The target is a type II toxin-antitoxin system HicA family toxin from Chloroflexota.

Target sequence: MPSKAEKLLEQMRNSKSNWKRADLDKLYQGFGFVISHGGSHDIVKHPGFPQLRATLPRHRELAKGYVEFAVKLIDRLLELQKESEG

Starting nanobody, numbered sequentially along the chain: QVQLVESGGGLAKPGGSLRLSCVATGTTFSIFIMGWYRQAPGKDRELVAEIVDGTSIDYADSVKGRFTISRDDAKNAVYLQMSDLKSEDTAVYYCNIISEVSDYASLYLQAYWGQGTRVTVSS

Structure prediction before any mutation:
């Protein structure tokens, strides 16, 4: 059964508009990313894959570009996780 | 080295207009998101407007209908046309770009900020 984060990822693949910052928080955290405070933007990092990083604005409304990037980043994470199983 | 150069700030009267410009130099990759933030004394930096490649534009509620953001990808430039200025618009305005960095080893977003241009609205 797909997790809540996996369902959210599929929804974001189908539509990039009308998402809030909290939705990206749930998505990233559900895939193991950790969000911390930076200067004017927050920093998103994965403890197991430090080469995968994002920045998020603190404001509630999000440009769709942040959603587009999040999907791409998680797809890359899933690829890397498959490779490390070998 | 990526540098952002803002211009167009200054002194305006209430009801007046200013046009801010920001040009990014030293970049060899596509700029994903461009935007303007502002910071008034004693306050946190807040979004004013941002524009994604193509069609998506977002404005802070306080500036909707008064400010217009646009971008020129040939020049790597972003603009903010400010109209019907109010004293509450007084702040330092910062240009922001978000680039995507991708290579065989890494995938990440990188934020770049300008030094800021001051806008003062007073009678």
């Amino acid at each position: 059964m797909p997790s809540k984060a996996e369902k959210l990822l599929e929804q974001m693949r189908n539509s990039k508009s009308n998402w809030k910052r909290a939705d990206l928080d749930k998505l990233y955290q559900g895939f193991g990313f950790v969000i911390s405070h930076g200067g004017s933007h927050d920093i998103v990092k994965h403890p197991g894959f430090p080469q995968l990083r994002a920045t998020l604005p603190r404001h509630r409304e999000l440009a769709k570009g942040y959603v587009e990037f999040a999907v791409k980043l998680i797809d890359r994470l899933l690829e890397l996780q498959k490779e490390s199983e070998g | 080295q990526v540098q952002l150069v803002e211009s167009g700030g200054g002194l305006a009267k209430p009801g007046g207009s200013l046009r801010l410009s920001c040009v990014a130099t030293g970049t060899t990759f596509s700029i994903f998101i461009m935007g303007w933030y502002r910071q008034a004394p004693g306050k946190d930096r807040e979004l004013v407007a941002e524009i994604v490649d193509g069609t998506s534009i977002d404005y802070a509620d306080s500036v909707k209908g008064r400010f217009t953001i646009s971008r020129d990808d040939a020049k790597n430039a972003v603009y903010l046309q400010m109209s019907d200025l109010k004293s509450e618009d007084t702040a330092v305005y910062y240009c922001n770009i978000i680039s995507e960095v991708s290579d065989y080893a890494s995938l990440y977003l990188q934020a770049y900020w300008g030094q800021g241009t001051r806008v003062t609205v007073s009678s």

All structures and outcomes here are computed, with no binding measurements behind them.

Step 1. What follows from the binder mutations Ile98 to Tyr, Glu100 to Trp and Ser106 to Ala, all in CDR3? Glu100 forms a salt bridge with the target's Lys72 and packs against its Phe69, while the other two make only glancing contact.

Prediction: The variant comes out behind, so the starting design remains the incumbent. Tyr98 hydrogen-bonds to target His41, Ala106 meets Gln51, and Trp100 keeps the packing but cannot pair charges. Losing that salt bridge, and a backbone hydrogen bond between binder Leu109 and target Arg53, may outweigh the gains.

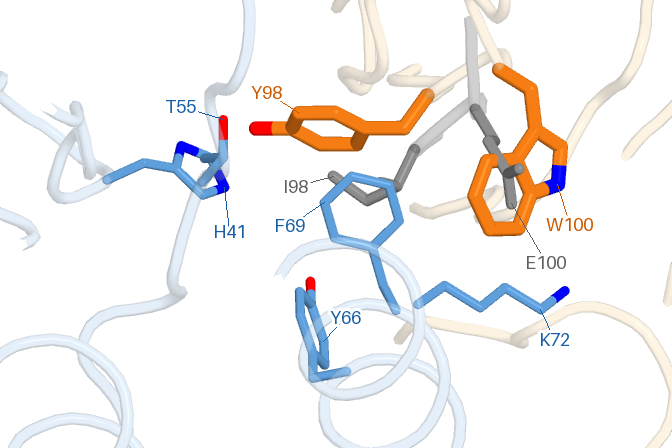
Glu100 to Trp and Ile98 to Tyr near target His41, Phe69 and Lys72, with old side chains gray, new ones orange and target residues blue. In every panel, a dashed line is a polar contact in that particular model; a bond that most other predictions lack is treated as absent in the text.

Step 2. How does the binder fare with Phe32 to Leu in CDR1 and Asn96 to Ser in CDR3? Phe32 rests against target Gly65 and Phe69, and Asn96 grazes His41.

Prediction: This pair comes out behind the incumbent. Leu32 keeps Gly65 but loses Phe69, and Ser96 has no lasting partner. Reduced contact could be the cost, though neither mutation is tested alone.

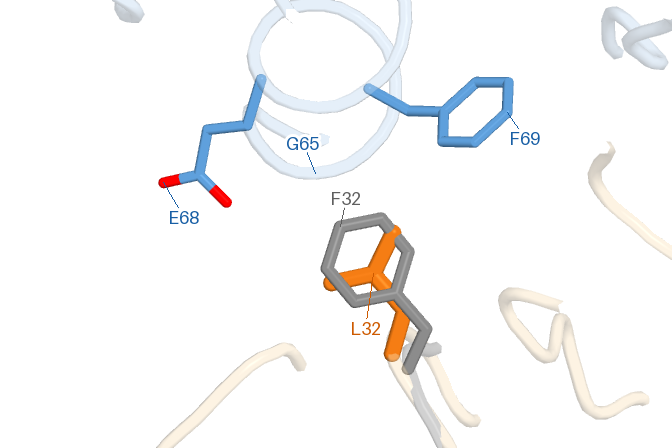
Phe32 to Leu beside target Gly65, Glu68 and Phe69.

Step 3. What about Phe32 to His, Leu107 to Pro and Leu109 to Ile? Like Phe32, both CDR3 leucines touch target Phe69. Their backbones hydrogen-bond to the target's, Leu107 at Gln51 and Arg53, and Leu109 at Arg53.

Prediction: The design comes out far behind, with no reliable binding mode. Proline lacks a backbone NH and fits poorly into paired strands, so it may disrupt that backbone pairing.

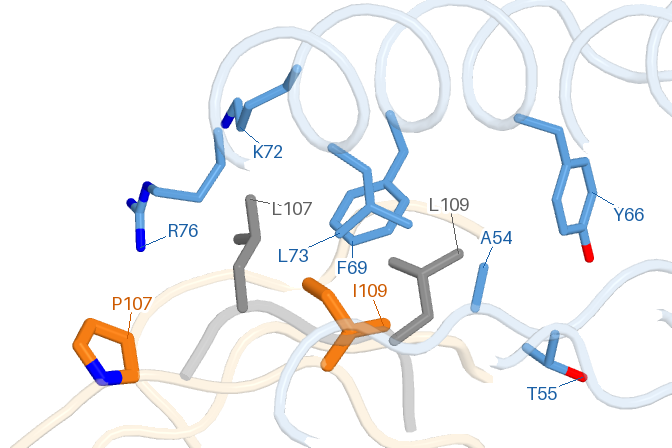
Leu107 to Pro and Leu109 to Ile, overlaid near target Ala54, Phe69 and Leu73.

Step 4. What do Glu100 to Ser, Ser106 to Gly and Tyr108 to Ser do to CDR3? Glu100 pairs with target Lys72, Ser106 brushes Gln51, and Tyr108 lies against Arg53.

Prediction: They come out far behind, and the model cannot place the binder confidently. Removing the salt bridge while adding a flexible glycine beside the paired strand is a plausible cause.

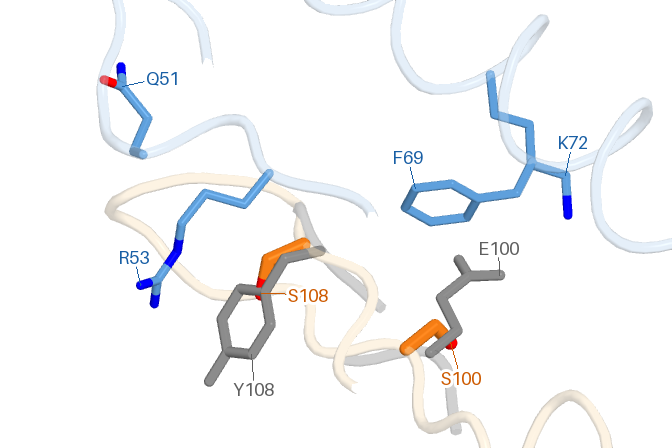
Tyr108 to Ser and Glu100 to Ser near target Arg53, Phe69 and Lys72.

Step 5. Where do Asp58 to Asn in CDR2 and Ala111 to Ser in CDR3 leave the design? Asp58 skims target Leu62 and Ala63, and Ala111 has no regular partner.

Prediction: It comes out ahead and becomes the incumbent. Asn58 hydrogen-bonds to the backbone of target Glu61, where a neutral amide probably suits better than another acid. Ser111 and the binder's framework Tyr37 both gain hydrogen bonds to target His41.

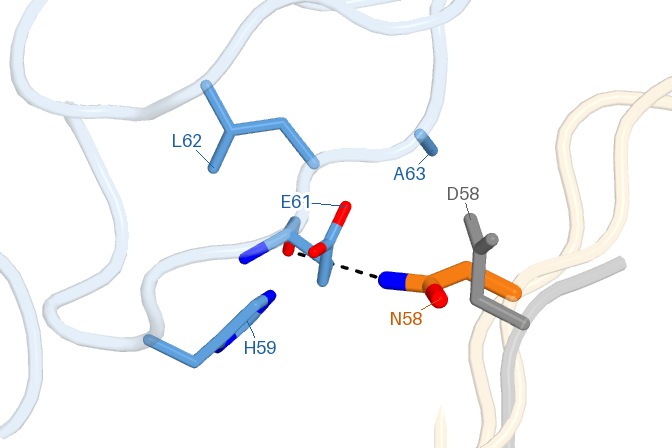
Asp58 to Asn beside target Glu61, Leu62 and Ala63.

Step 6. What happens with Glu50 to Pro, Ser106 to Thr and Leu109 to Phe? Glu50, in CDR2, hydrogen-bonds to target His59 and the Ala63 backbone. Ser106 grazes Gln51, and Leu109 sits against Ala54 and Phe69.

Prediction: Far behind is where this variant comes out, lacking any dependable placement. Proline cannot make Glu50's hydrogen bonds, and phenylalanine may be too bulky for Leu109's site.

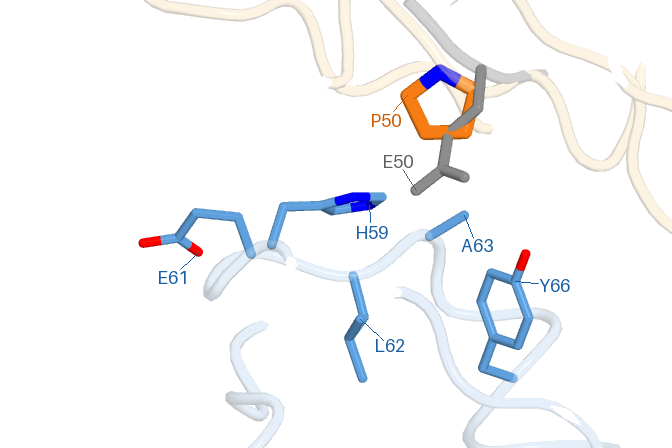
Glu50 to Pro, overlaid near target His59, Ala63 and Tyr66.

Step 7. How do Val52 to Asp, Ser102 to Asp and Tyr108 to Ser compare? Val52, in CDR2, lightly touches target Ala63 and Gly65. In CDR3, Ser102 has no stable contact and Tyr108 leans on Arg53.

Prediction: The trio comes out ahead and is carried forward. Asp52 hydrogen-bonds to the backbone of target Lys64, Asp102 forms salt bridges with Lys72 and Arg76, and Ser108 still meets Arg53. The acids probably complement the target's helix, with its exposed backbone at the start and positive charges farther along. Ser108 alone now seems an unlikely explanation for step 4.

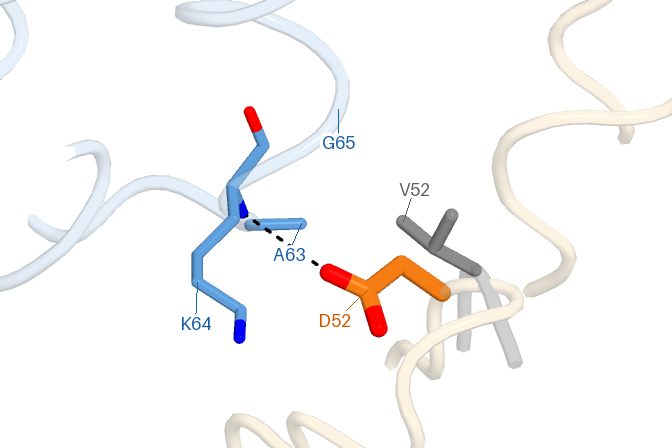
Val52 to Asp beside target Ala63, Lys64 and Gly65.

Step 8. What comes of Ser30 to Arg in CDR1 with Gln110 to Tyr in CDR3? Ser30 makes no consistent contact, and Gln110 just reaches target Thr55.

Prediction: The binder comes out far behind and docks differently. Arg30 now hydrogen-bonds to target Ser40, and Tyr110 grazes Phe69. The old contacts do not explain the shift.

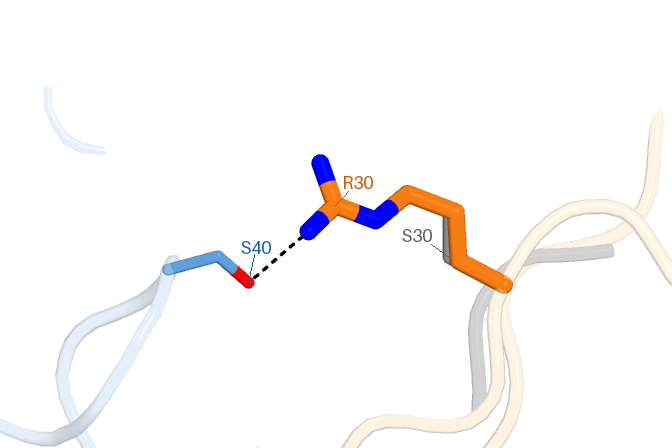
Ser30 to Arg, overlaid near target Ser40.

Step 9. What is the effect of Ile98 to Val, Tyr104 to Gly and Ala105 to Val in CDR3? Ile98 packs against target Thr55 and Tyr66, Tyr104 has no lasting partner, and Ala105 brushes Gln51.

Prediction: These mutations come out ahead and join the incumbent. Val98 retains only Tyr66, and the other two add no contacts. A more favorable loop shape is possible, but the interface offers no clear reason.

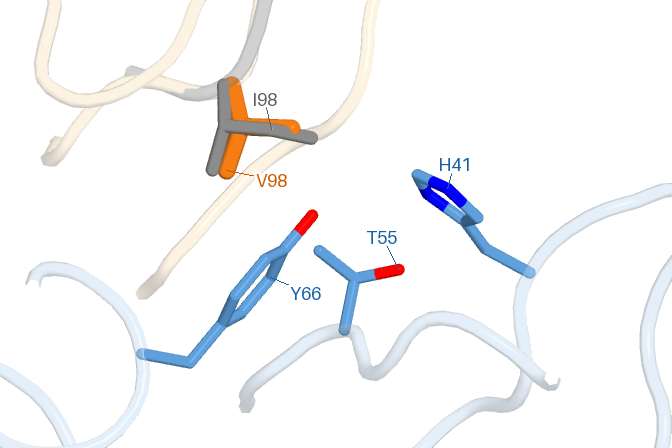
Ile98 to Val near target His41, Thr55 and Tyr66.

Step 10. What about Phe32 to Ser, Gly54 to Asp and Gln110 to Tyr? Phe32 lies against target Phe69, Gly54 in CDR2 has no regular contact, and Gln110 skims Thr55.

Prediction: A new incumbent results, as the variant comes out ahead. Ser32 only grazes target Gly65 and Asp54 finds no steady partner, but Tyr110 takes over packing against Arg53 from binder Ser108. Binder Leu109 also gains a hydrogen bond to Arg53, so firmer contact along this strand may be the benefit. Phe32 is evidently dispensable here, which cautions against blaming it alone for step 2.

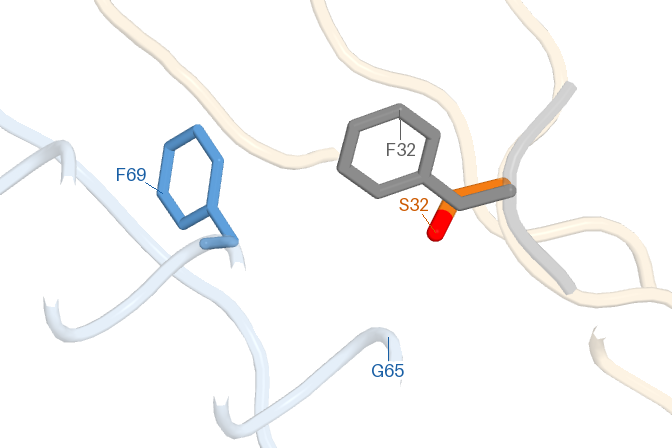
Phe32 to Ser beside target Gly65 and Phe69.

Step 11. How does the design respond to Asp52 to Tyr, Asn58 to Phe and Ser108 to Gln? Asp52 touches target Lys64 and hydrogen-bonds to the Gly65 backbone. Asn58 brushes Glu61 and Leu62, and Ser108 grazes Arg53 and its neighbors.

Prediction: It comes out about level, and the incumbent stays. Tyr52 hydrogen-bonds to target Glu68, Phe58 covers Glu61 through Ala63, and Gln108 rests on Arg53. The added packing may merely offset the lost backbone bond and binder Glu50's lost contact with Ala63.

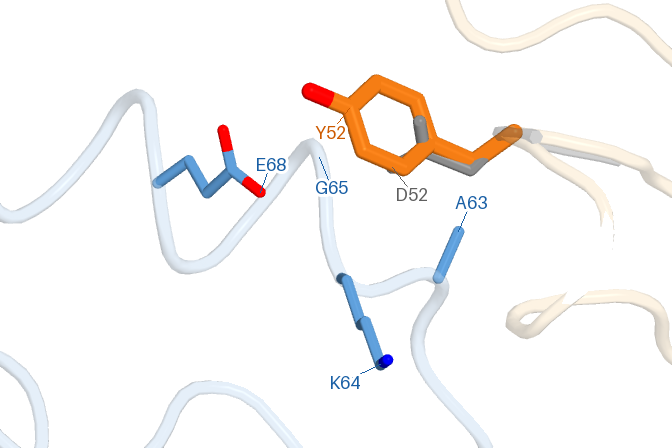
Asp52 to Tyr near target Lys64, Gly65 and Glu68.

Step 12. What follows from Ile33 to Val, Asn58 to Pro and Ser106 to Gly? Ile33, in CDR1, nestles against target Ala63, Gly65 and Tyr66. Asn58 skims Glu61 and Leu62, and Ser106 contacts Gln51.

Prediction: With no trustworthy binding mode, the variant comes out far behind. Valine may underfill the site, proline may distort CDR2, and glycine may loosen CDR3 as suspected in step 4.

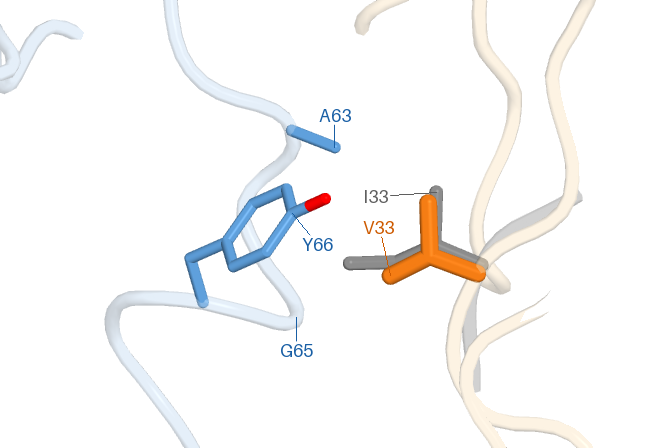
Ile33 to Val, overlaid near target Ala63, Gly65 and Tyr66.

Step 13. Where do Ser30 to Arg, Ile57 to Thr and Ser106 to Thr lead? Ser106 meets target Gln51, while Ser30 and CDR2's Ile57 have no persistent contacts.

Prediction: The set comes out ahead and is kept. Arg30 and Thr57 find no steady partners and Thr106 only brushes Gln51, so contacts leave the gain unexplained. Arg30 and Tyr110, the pair from step 8, now coexist, suggesting that their effect depends on the surrounding sequence.

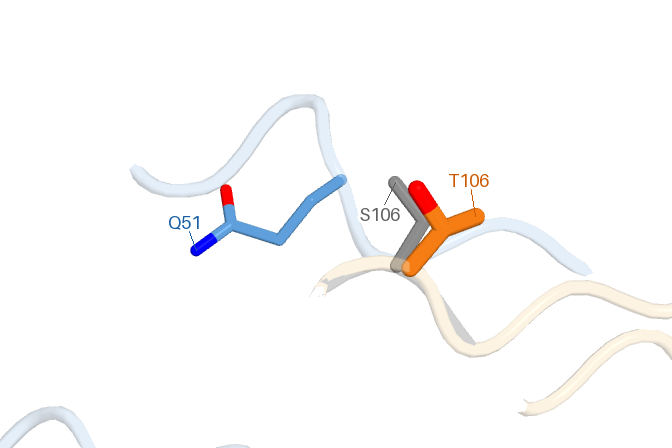
Ser106 to Thr beside target Gln51.

Step 14. What do Asp52 to Thr, Leu107 to Trp and Leu109 to Lys bring? Asp52 bonds to the target backbone at Lys64 and Gly65. Leu107 packs against Phe69, Lys72, Leu73 and Arg76, and Leu109 against Ala54, Thr55, Tyr66 and Phe69.

Prediction: The result comes out far behind, with no convincing placement. Tryptophan probably crowds its site, while lysine would bury a charge in largely nonpolar surroundings.

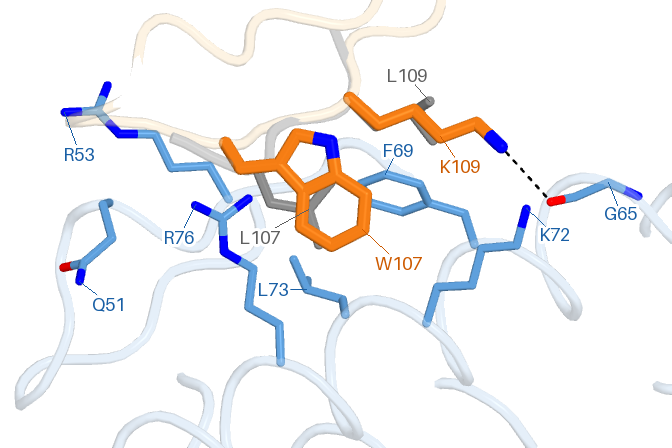
Leu107 to Trp and Leu109 to Lys near target Arg53, Phe69 and Leu73.

Step 15. How do Leu109 to Pro, Tyr110 to Arg and Ser111 to Asp fare? Leu109 pairs with the target backbone at Arg53 and Thr55, Tyr110 lies on Arg53, and Ser111 hydrogen-bonds to His41.

Prediction: They come out far behind, and the binder shifts position. Pro109 touches target Tyr66 and Phe69 without the backbone bonds, Arg110 has no partner, and Asp111 meets Phe69. Proline likely breaks the strand pairing, and Arg110 may be repelled by target Arg53.

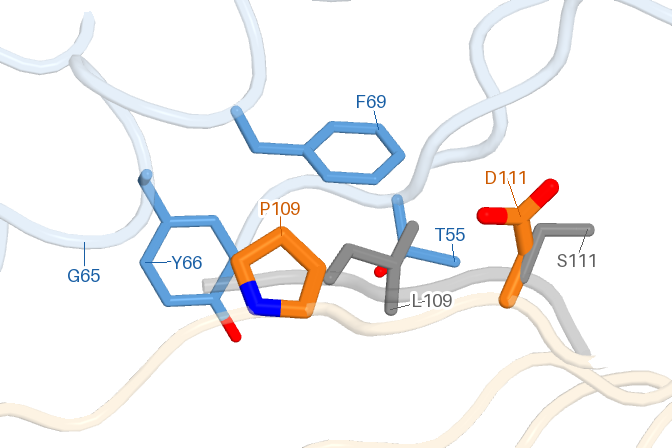
Leu109 to Pro and Ser111 to Asp, overlaid near target Thr55, Tyr66 and Phe69.

Step 16. What happens with Asp102 to Tyr, Leu107 to Ile and Leu109 to Tyr? Asp102 pairs with target Lys72 and Arg76, and both leucines pack around Phe69 while bonding to the target's strand.

Prediction: This variant comes out far behind, and its placement is uncertain. Tyr102 cannot form salt bridges, and the altered shapes at 107 and 109 may fit poorly.

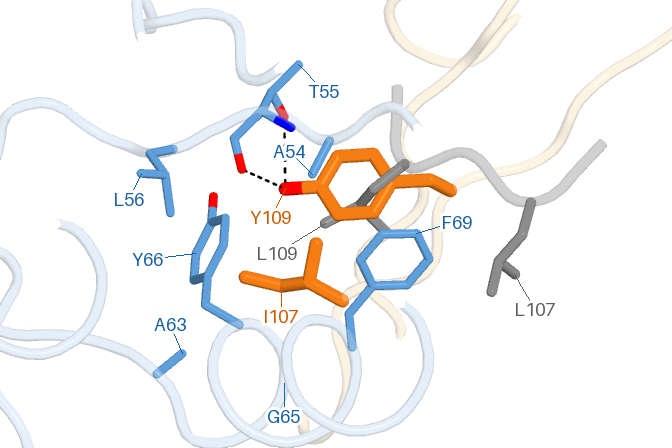
Leu109 to Tyr and Leu107 to Ile near target Ala54, Tyr66 and Phe69.

The best design is the incumbent from step 13, carrying the mutations of steps 5, 7, 9, 10 and 13. It comes out far ahead of the start in the prediction, with a confidently modelled interface.

Final sequence: QVQLVESGGGLAKPGGSLRLSCVATGTTFRISIMGWYRQAPGKDRELVAEIDDDTSTNYADSVKGRFTISRDDAKNAVYLQMSDLKSEDTAVYYCNIVSEVDDGVTLSLYSYWGQGTRVTVSS

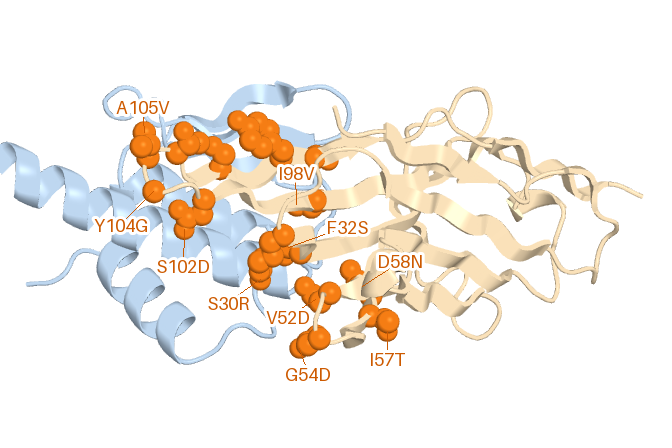
The final complex, with the target pale blue, the binder pale orange and side chains that differ from the start as orange spheres.

The predictions favor a CDR3 that pairs its backbone with target Gln51 through Thr55 and sets Leu107 and Leu109 around target Phe69. Every variant replacing either leucine falls far behind, though always alongside other mutations. Binder Ile33 and Val98 add nonpolar packing against target Tyr66, and Tyr110 covers target Arg53.

Around this core, the predictions favor acids facing the target's basic helix: Glu100 and Asp102 toward Lys72 and Arg76, and Asp54, which reaches Lys64 in the final model. Binder Glu50, Asp52 and Asn58 hydrogen-bond to the target backbone between Glu61 and Gly65, although a variant with aromatics at 52 and 58 does about as well. Binder Ser111, Tyr37 and Arg45 supply polar partners for target His41 and Ser40.

The choices to avoid, judging from these combined mutations, are proline in the contacting strands, glycine at 106, bulky or charged replacements for the leucines, and loss of the CDR3 acids.